# Mutating a nanobody against the phosphocarrier protein NPr

A glutamate projects from a helix of NPr, a phosphocarrier protein of Alphaproteobacteria, placing a negative charge beside a patch of small, mostly nonpolar residues. A 116-residue nanobody was modelled over this helix and a neighbouring strand. None of the binders was made or tested; their structures and binding effects are all predictions.

Target sequence: MQDTYSERFEIINEKGLHARAAAKLVETVERYDATAEIFKDGLQACGNSIMGLLMLAASRGTFIDVNTNGNQAKDLSEAIGVLIAARFGEDF

Starting nanobody: QLQLVESGGGLVQAGGSLRLSCTASGSPRYMGWFRQGPGKEREFVAVISASTGISYYVDSVKGRFTISRDNAKNTLYLQMNSLKSEDTAVYYCAAYIGVVSSNIYWGKGTRVTVSS

Backbone model:
Amino acid sequence: MQDTYSERFEIINEKGLHARAAAKLVETVERYDATAEIFKDGLQACGNSIMGLLMLAASRGTFIDVNTNGNQAKDLSEAIGVLIAARFGEDF
Amino acid sequence: QLQLVESGGGLVQAGGSLRLSCTASGSPRYMGWFRQGPGKEREFVAVISASTGISYYVDSVKGRFTISRDNAKNTLYLQMNSLKSEDTAVYYCAAYIGVVSSNIYWGKGTRVTVSS
């Protein structure tokens, strides 16, 4: 059985989950032996799909639910949390 | 509720080093450093996960700053090497209880001045 984690995050950077932020999220997901599914308001995206992530329209102040699954599911979930806390590497 | 106390700020010559500390009264899940330069908005510097040690840095400090945490002491550190005048700012410790959200706990800040 693979480990599975579920976490809820608020989008806190000014531009939200736009193209550059989505690319960083995909890059992060691809570093781990795990997968991520990301949910917002009934929409779902794979964590390795920039276009899927953009379609979530996750703007500042909205919440996403992140399910990670795999050998490094906990590490990936924490890495996504760190990335969001870092505002996807943006100043604002 | 959660108390954050920074220390270690001061005046330092460009190219020098300084180590900031932040002691938390609880066990925050994520901790980080932000800074506010003169006439600027508070900006992100670095963040670390308490449980995994996974960290992230703003590009301008990569390779020069190291964030770390001593879980036994609930203390966050920022080792700042190769300091530049643009690093001059008030540095704020930040903490997130549970998952990341807009509910960020802040310290009162510690001033770092880098003279050229």
């Amino acid at each position: 059985m693979q480990d599975t984690y579920s976490e809820r995050f608020e989008i806190i950077n000014e531009k939200g989950l736009h193209a550059r932020a989505a690319a960083k999220l995909v890059e992060t997901v691809e570093r781990y032996d795990a997968t991520a599914e990301i949910f917002k308001d009934g929409l779902q995206a794979c964590g390795n799909s920039i276009m899927g992530l953009l379609m979530l329209a996750a703007s500042r102040g909205t919440f996403i639910d992140v399910n990670t699954n795999g050998n490094q599911a906990k590490d990936l979930s924490e890495a996504i949390g760190v990335l969001i806390a870092a505002r996807f590497g943006e100043d604002f | 509720q959660l108390q954050l106390v920074e220390s270690g700020g001061g005046l330092v010559q460009a190219g020098g080093s300084l180590r900031l500390s932040c002691t938390a009264s609880g066990s925050p899940r994520y901790m980080g450093w932000f800074r506010q330069g003169p006439g600027k908005e508070r900006e992100f510097v670095a963040v670390i996960s308490a449980s995994t040690g996974i960290s992230y840095y703003v590009d301008s400090v990569k390779g020069r700053f190291t964030i770390s945490r001593d879980n036994a002491k609930n203390t966050l550190y920022l080792q700042m090497n190769s300091l530049k005048s643009e690093d001059t700012a008030v540095y704020y410790c930040a903490a997130y209880i549970g998952v990341v959200s807009s509910n960020i706990y802040w310290g009162k800040g510690t001033r770092v001045t880098v003279s050229s």

Numbering is sequential along each chain, without an antibody scheme. The glutamate, target Glu78, initially met binder Arg29, Tyr30, Ser49 and Thr52, while the binder's CDR3 loop reached the strand around target Glu10. Each mutant was built on and compared with the template, meaning the best design up to that point.

## S51R, Y56T and V100L

Binder Ser51 grazed target Glu78, while Tyr56 hydrogen-bonded to target Lys24 and covered Leu83, Ala86 and Gly89. Binder Val100 sat between the target's strand and helix, pairing its backbone with that of Glu10. With the starting template as the baseline, the mutations lowered predicted affinity.

Arg51 formed a salt bridge with target Glu78 but approached the positive Lys74. Thr56 touched only target Val82, and Leu100 only target Phe63. Losing the valine's central seat may have mattered, although no mutation was isolated.

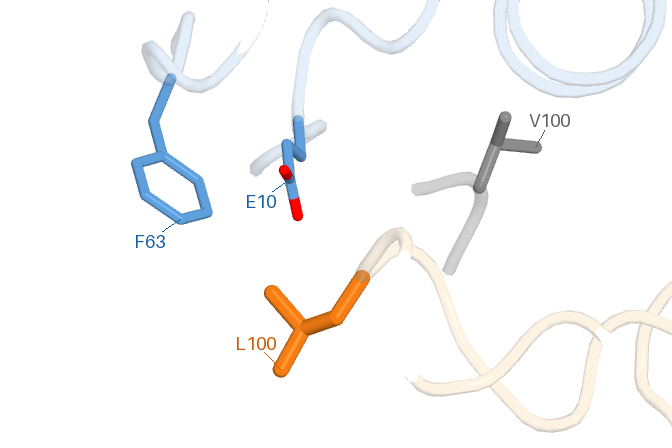
V100L near target Glu10 and Phe63, with the old binder overlaid on the new pose (old side chain gray, new orange, target residues blue). Throughout, dashed lines are the polar contacts of just the one model drawn; the description keeps to bonds found in a majority of the models.

## S49A, V100G and S101I

Binder Ser49 hydrogen-bonded to target Glu78, Val100 lay against target Phe9, Ile12, Gly81, Ile84 and Ala85, and Ser101 skimmed target Glu10 and Ile12. For this combination, predicted binding was higher, and it became the template.

Ala49 rested against target Glu78, Gly100 made little contact, and Ile101 met target Ile12. Elsewhere, binder Thr52 gained two hydrogen bonds to Glu78, and binder Ser51 gained one to Lys74. The flexible glycine may have let the interface resettle, but the credit belongs to the set.

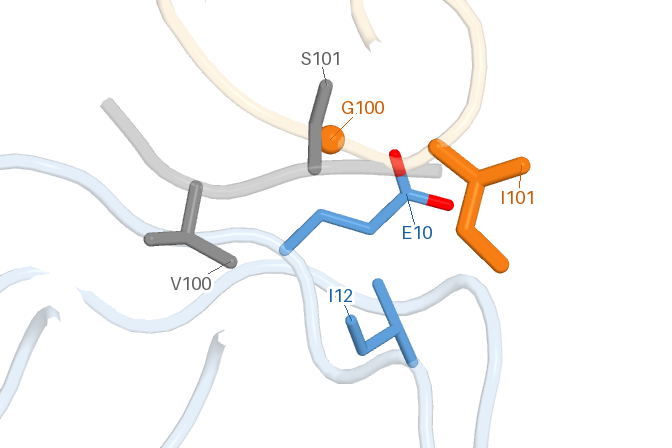
V100G and S101I near target Glu10 and Ile12, with the old binder overlaid on the new pose.

## V47L

Binder Val47, a framework residue, leaned on target Val82. With leucine there, the nanobody was predicted to bind more loosely, and valine stayed.

Leu47 reached target Ala85 as well as Val82. However, binder Ile54 left target Tyr32, and binder Ser51 switched its hydrogen bond from Lys74 to Glu78. The extra carbon probably nudged the nanobody along the helix, so a local gain came at a cost elsewhere.

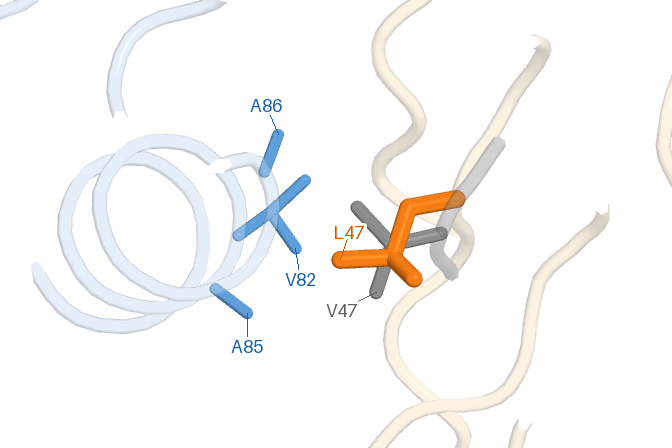
V47L beside target Val82, Ala85 and Ala86.

## Y96I, V99Y and I104R

In CDR3, Tyr96 lay on target Ala85 and hydrogen-bonded to its backbone, Val99 touched target Phe9, and Ile104 had no stable partner. Relative to the template, these mutations reduced modelled affinity and were dropped.

Ile96 scarcely reached Ala85, Tyr99 lay against target Arg8 instead of Phe9, and Arg104 only brushed target Ile12. Plausibly, the ring at 99 was too large for the valine's place, though the other mutations may have contributed.

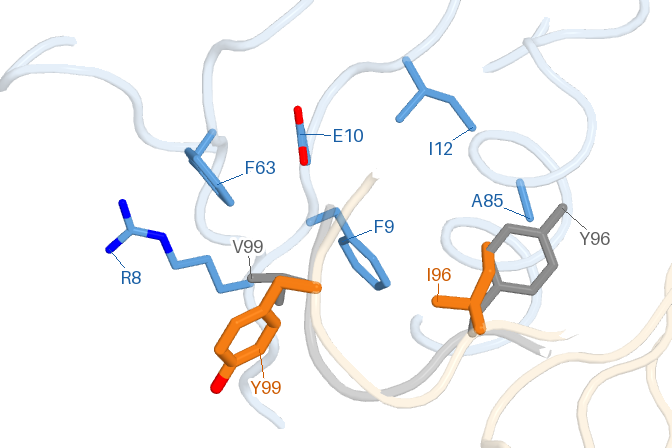
V99Y and Y96I with target residues including Arg8, Phe9 and Ala85.

## T52Y

Binder Thr52, in CDR2, touched target Asp75 and held Glu78 through both backbone and side-chain hydrogen bonds. For T52Y, predicted binding was far lower, so the template stood.

Tyr52 found no lasting contact, and binder Ser51 again traded target Lys74 for Glu78. Threonine keeps its hydroxyl close to the main chain, where both can grip one carboxylate. Tyrosine's hydroxyl lies beyond a rigid ring and presumably could not reproduce that geometry.

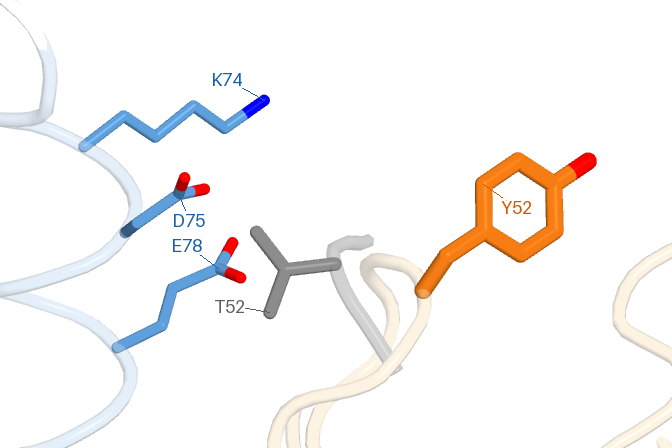
T52Y beside target Lys74, Asp75 and Glu78.

## R29E, Y30T and I101H

In CDR1, Arg29 formed a salt bridge with target Glu7, while Tyr30 hydrogen-bonded to that glutamate and covered target Glu78, Gly81 and Val82. Binder Ile101 touched target Ile12. This mutant was predicted to bind far more loosely and was discarded.

It could not be placed reliably on NPr, leaving no new contacts to interpret. Facing Glu7 with another acid while removing an aromatic ring is a plausible cause.

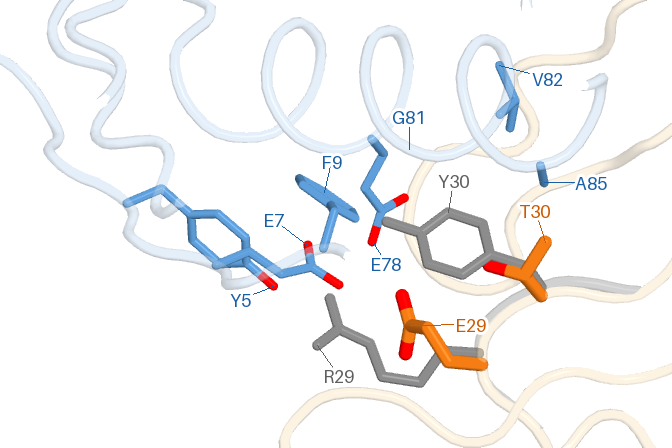
Y30T and R29E overlaid on the template's pose, near target residues including Glu7, Glu78 and Val82.

## S51G, I101T and I104W

Binder Ser51 hydrogen-bonded to target Lys74, Ile101 rested on target Ile12, and Ile104 made no consistent contact. Against the template, the mutations decreased computed affinity, and none was kept.

Gly51 lost the hydrogen bond and Thr101 disengaged. Trp104 reached target Ala85, but binder Tyr96 lost its packing there. The tryptophan apparently just exchanged one contact for another, leaving the other losses uncompensated.

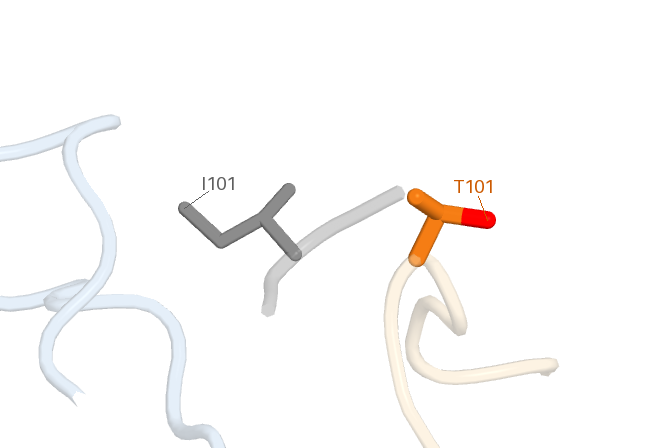
I101T, with the old binder overlaid on the new pose and no target residue near enough to draw.

## G98R

Binder Gly98, in CDR3, had no persistent contact with NPr. For G98R, modelled binding was stronger, and the arginine was carried forward.

Arg98 lay against target Arg8. Despite their like charges, arginines can associate through their flat guanidinium groups and aliphatic stems. Binder Val99 also gained target Ala85, and binder Ile101 gained Glu10 and Arg60, so the benefit may have come from a better-seated loop.

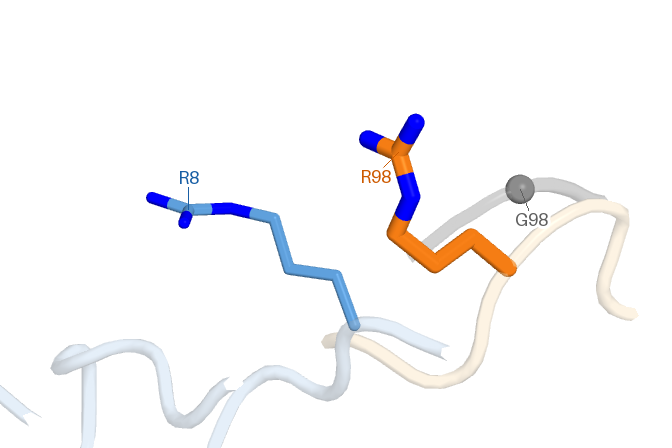
G98R beside target Arg8.

## R29K, A50M and I104T

Binder Arg29 now formed salt bridges with target Glu7 and Glu78, whereas binder Ala50 and Ile104 had no regular partners on NPr. With these mutations, the nanobody was predicted to bind more tightly, and it became the template.

Lys29 kept the Glu7 bridge, gave up Glu78 and hydrogen-bonded to target Tyr5. Met50 and Thr104 remained unengaged. The lysine offers the most visible explanation, but indirect effects of the other two cannot be excluded.

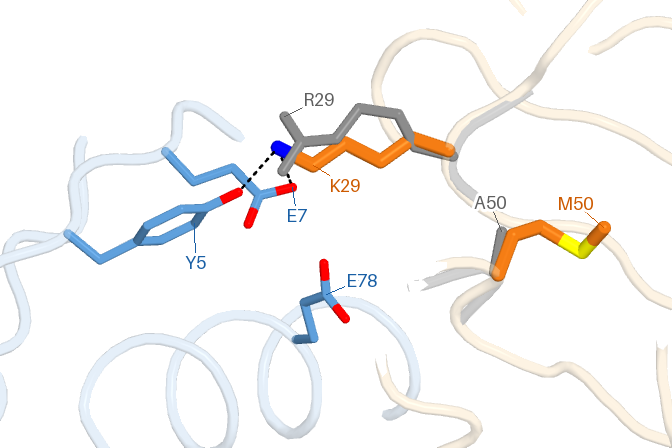
R29K and A50M with target Tyr5, Glu7 and Glu78.

## V47M, R98L and V99I

Binder Val47 touched target Val82 and Ala85, and Arg98 touched target Arg8. Binder Val99 sat among target Phe9, Ile84 and Ala85 and paired with the Glu10 backbone, much as Val100 once had. The mutations kept predicted affinity near baseline, and the template was retained.

Met47 preserved both contacts, perhaps because it bends more readily than leucine. Ile99 kept the backbone bond and a similar seat, while Leu98 lost Arg8. Small gains and losses may have cancelled.

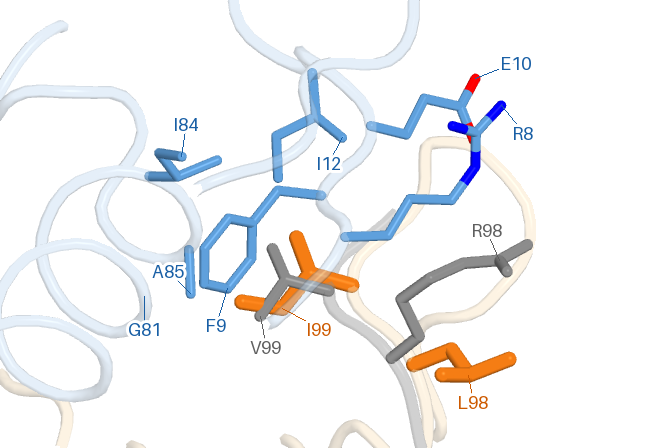
V99I and R98L with target residues including Arg8, Phe9, Glu10 and Ala85.

## S55T, Y96M and S102D

Binder Ser55 and Ser102 only grazed target Val82 and Glu10, respectively, while binder Tyr96 rested on Ala85. For this trio, computed binding was about steady, and the template did not change.

Thr55 and Asp102 stayed peripheral, and Met96 still covered Ala85, suggesting that this contact did not require a ring. Binder Arg98 parted from target Arg8 without an evident net penalty.

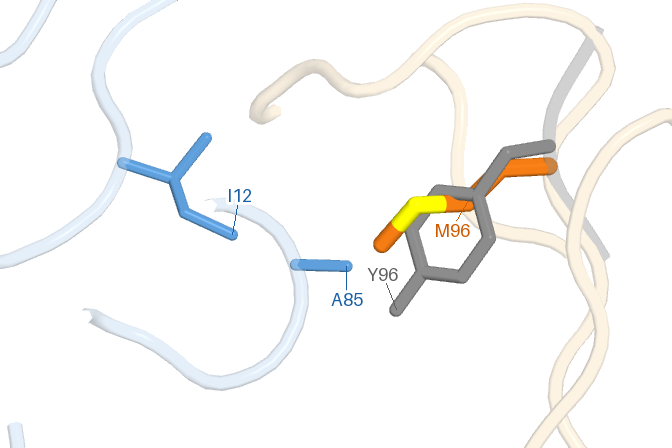
Y96M near target Ile12 and Ala85.

## G100R, I101E and S102Y

Binder Gly100 and Ser102 made only glancing contacts. Between them, Ile101 hydrogen-bonded through its backbone to target Glu10 and lay against Glu10, Ile12 and Arg60. The mutant was expected to bind more loosely and was set aside.

Arg100 reached target Glu10 and Phe63, and Tyr102 found no partner. Glu101 kept the backbone bond but lost the packing. An acid near Glu10 and the loss of glycine's flexibility could both have hurt.

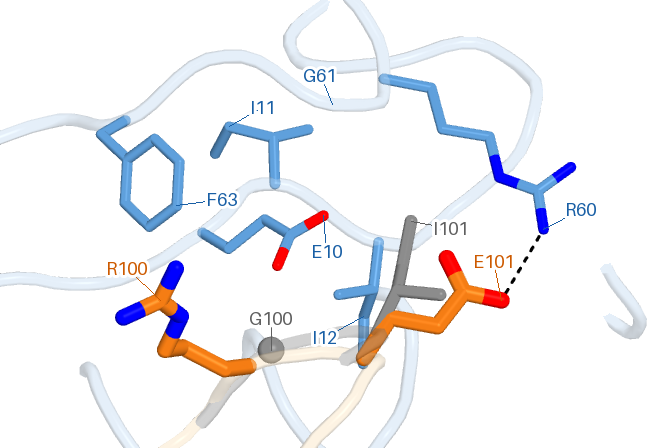
I101E and G100R with target residues including Glu10, Ile12, Arg60 and Phe63.

## Y56S

Binder Tyr56 spread over target Val82, Leu83, Ala86 and Gly89 at the end of the helix. Compared with the template, Y56S left predicted affinity about level and was not adopted.

Ser56 hardly reached Val82 and Ala86, and binder Ile101 lost some packing too, while binder Val99 gained target Gly81. The contacts do not explain why removing so much surface cost so little.

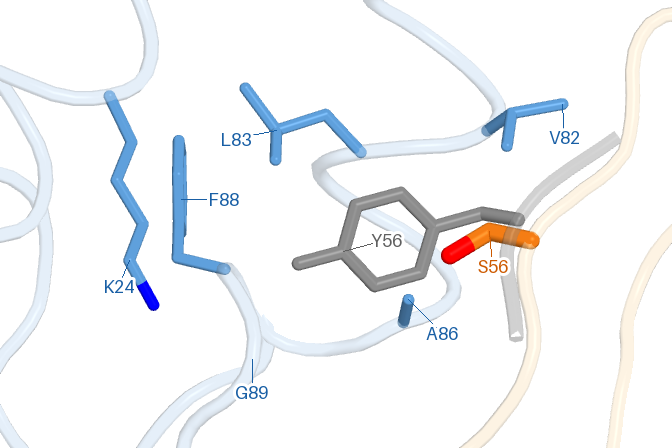
Y56S with target residues including Val82, Leu83, Ala86 and Gly89.

## S51R, T52V and I101P

Binder Ser51 hydrogen-bonded to target Lys74, Thr52 twice to target Glu78, and the Ile101 backbone to target Glu10. For these mutations, predicted binding was lower, and the template stayed.

Arg51 formed salt bridges with target Asp75 and Glu78, though again near the positive Lys74. Val52 and Pro101 kept some packing but lost their hydrogen bonds; valine has no hydroxyl and proline no amide hydrogen. The new salt bridges seemingly could not make up for those losses.

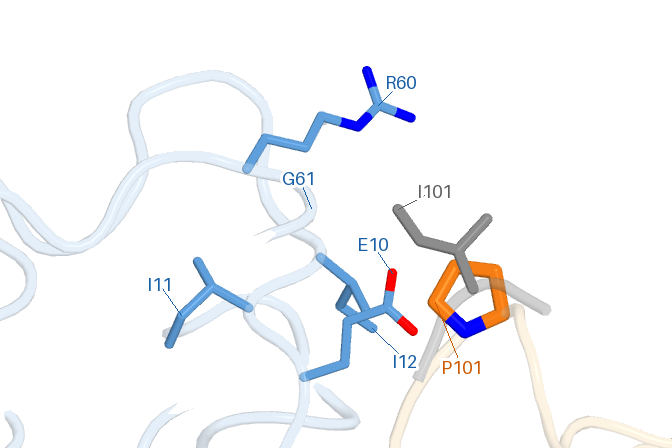
I101P with target residues including Glu10, Ile12 and Arg60.

## V99T

Binder Val99 nestled against target Phe9, Ile84 and Ala85, its backbone paired with Glu10. With threonine there, the nanobody was predicted to bind more loosely, so valine remained.

Thr99 lost all those contacts and merely brushed target Arg8, which binder Arg98 no longer reached. Because threonine and valine have nearly the same shape, the likely cause was the cost of burying a hydroxyl in a nonpolar site.

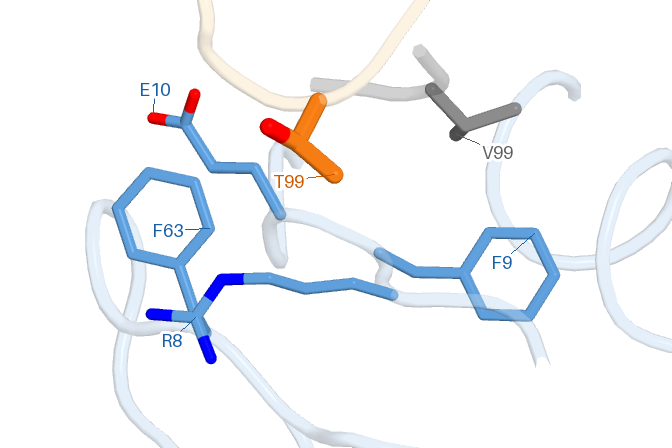
V99T near target Arg8, Phe9, Glu10 and Phe63, with the old binder overlaid on the new pose.

## I101R

Binder Ile101 touched target Glu10, Ile12 and Arg60, with a backbone hydrogen bond to Glu10. I101R held modelled affinity around the template's level and was not carried forward.

Arg101 kept the backbone bond and the Ile12 contact, and added a salt bridge to Glu10. It also approached target Arg60, so repulsion may have offset that attraction.

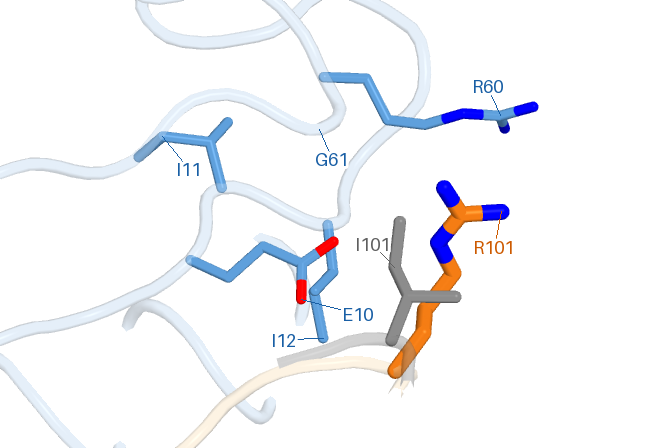
I101R with target residues including Glu10, Ile12 and Arg60.

## The resulting nanobody and what NPr wants

The best design carried R29K, S49A, A50M, G98R, V100G, S101I and I104T. It was predicted to bind far better than the starting nanobody, through a confidently modelled interface.

Final nanobody: QLQLVESGGGLVQAGGSLRLSCTASGSPKYMGWFRQGPGKEREFVAVIAMSTGISYYVDSVKGRFTISRDNAKNTLYLQMNSLKSEDTAVYYCAAYIRVGISNTYWGKGTRVTVSS

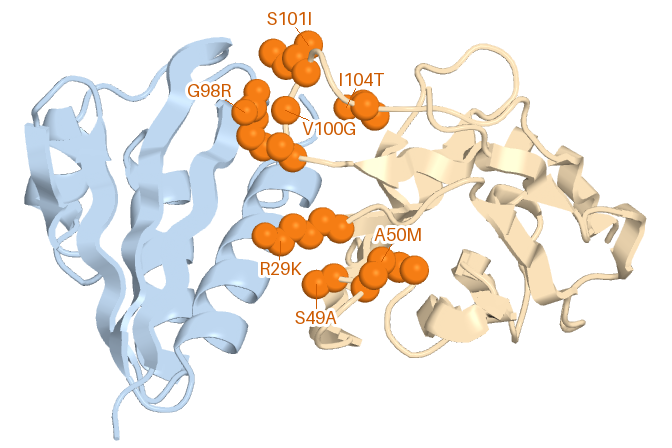
The whole final complex, with the target pale blue, the binder pale orange and side chains that differ from the start as orange spheres.

On the target's helix, the predictions favor compact hydrogen-bonding residues: threonine at binder position 52 to grip Glu78 and, less certainly, serine at 51 for Lys74. Between helix and strand, they favor valine or isoleucine at binder position 99, against target Phe9 and Ala85 and backbone-paired with Glu10. In the same loop, arginine outperformed glycine at 98, the better designs had glycine at 100, and position 101 suited isoleucine or arginine, both able to cover target Ile12 and keep the backbone bond. Near target Glu7, they favor a positive residue at binder position 29 beside Tyr30, although that evidence came from combined mutations.

Binder positions 55, 56, 96 and 102 each tolerated at least one substitution. The clearest things to avoid for predicted binding are a bulky ring at 52, a polar side chain at 99 and leucine at 47, and probably also acids facing target Glu7 or replacing binder Ile101.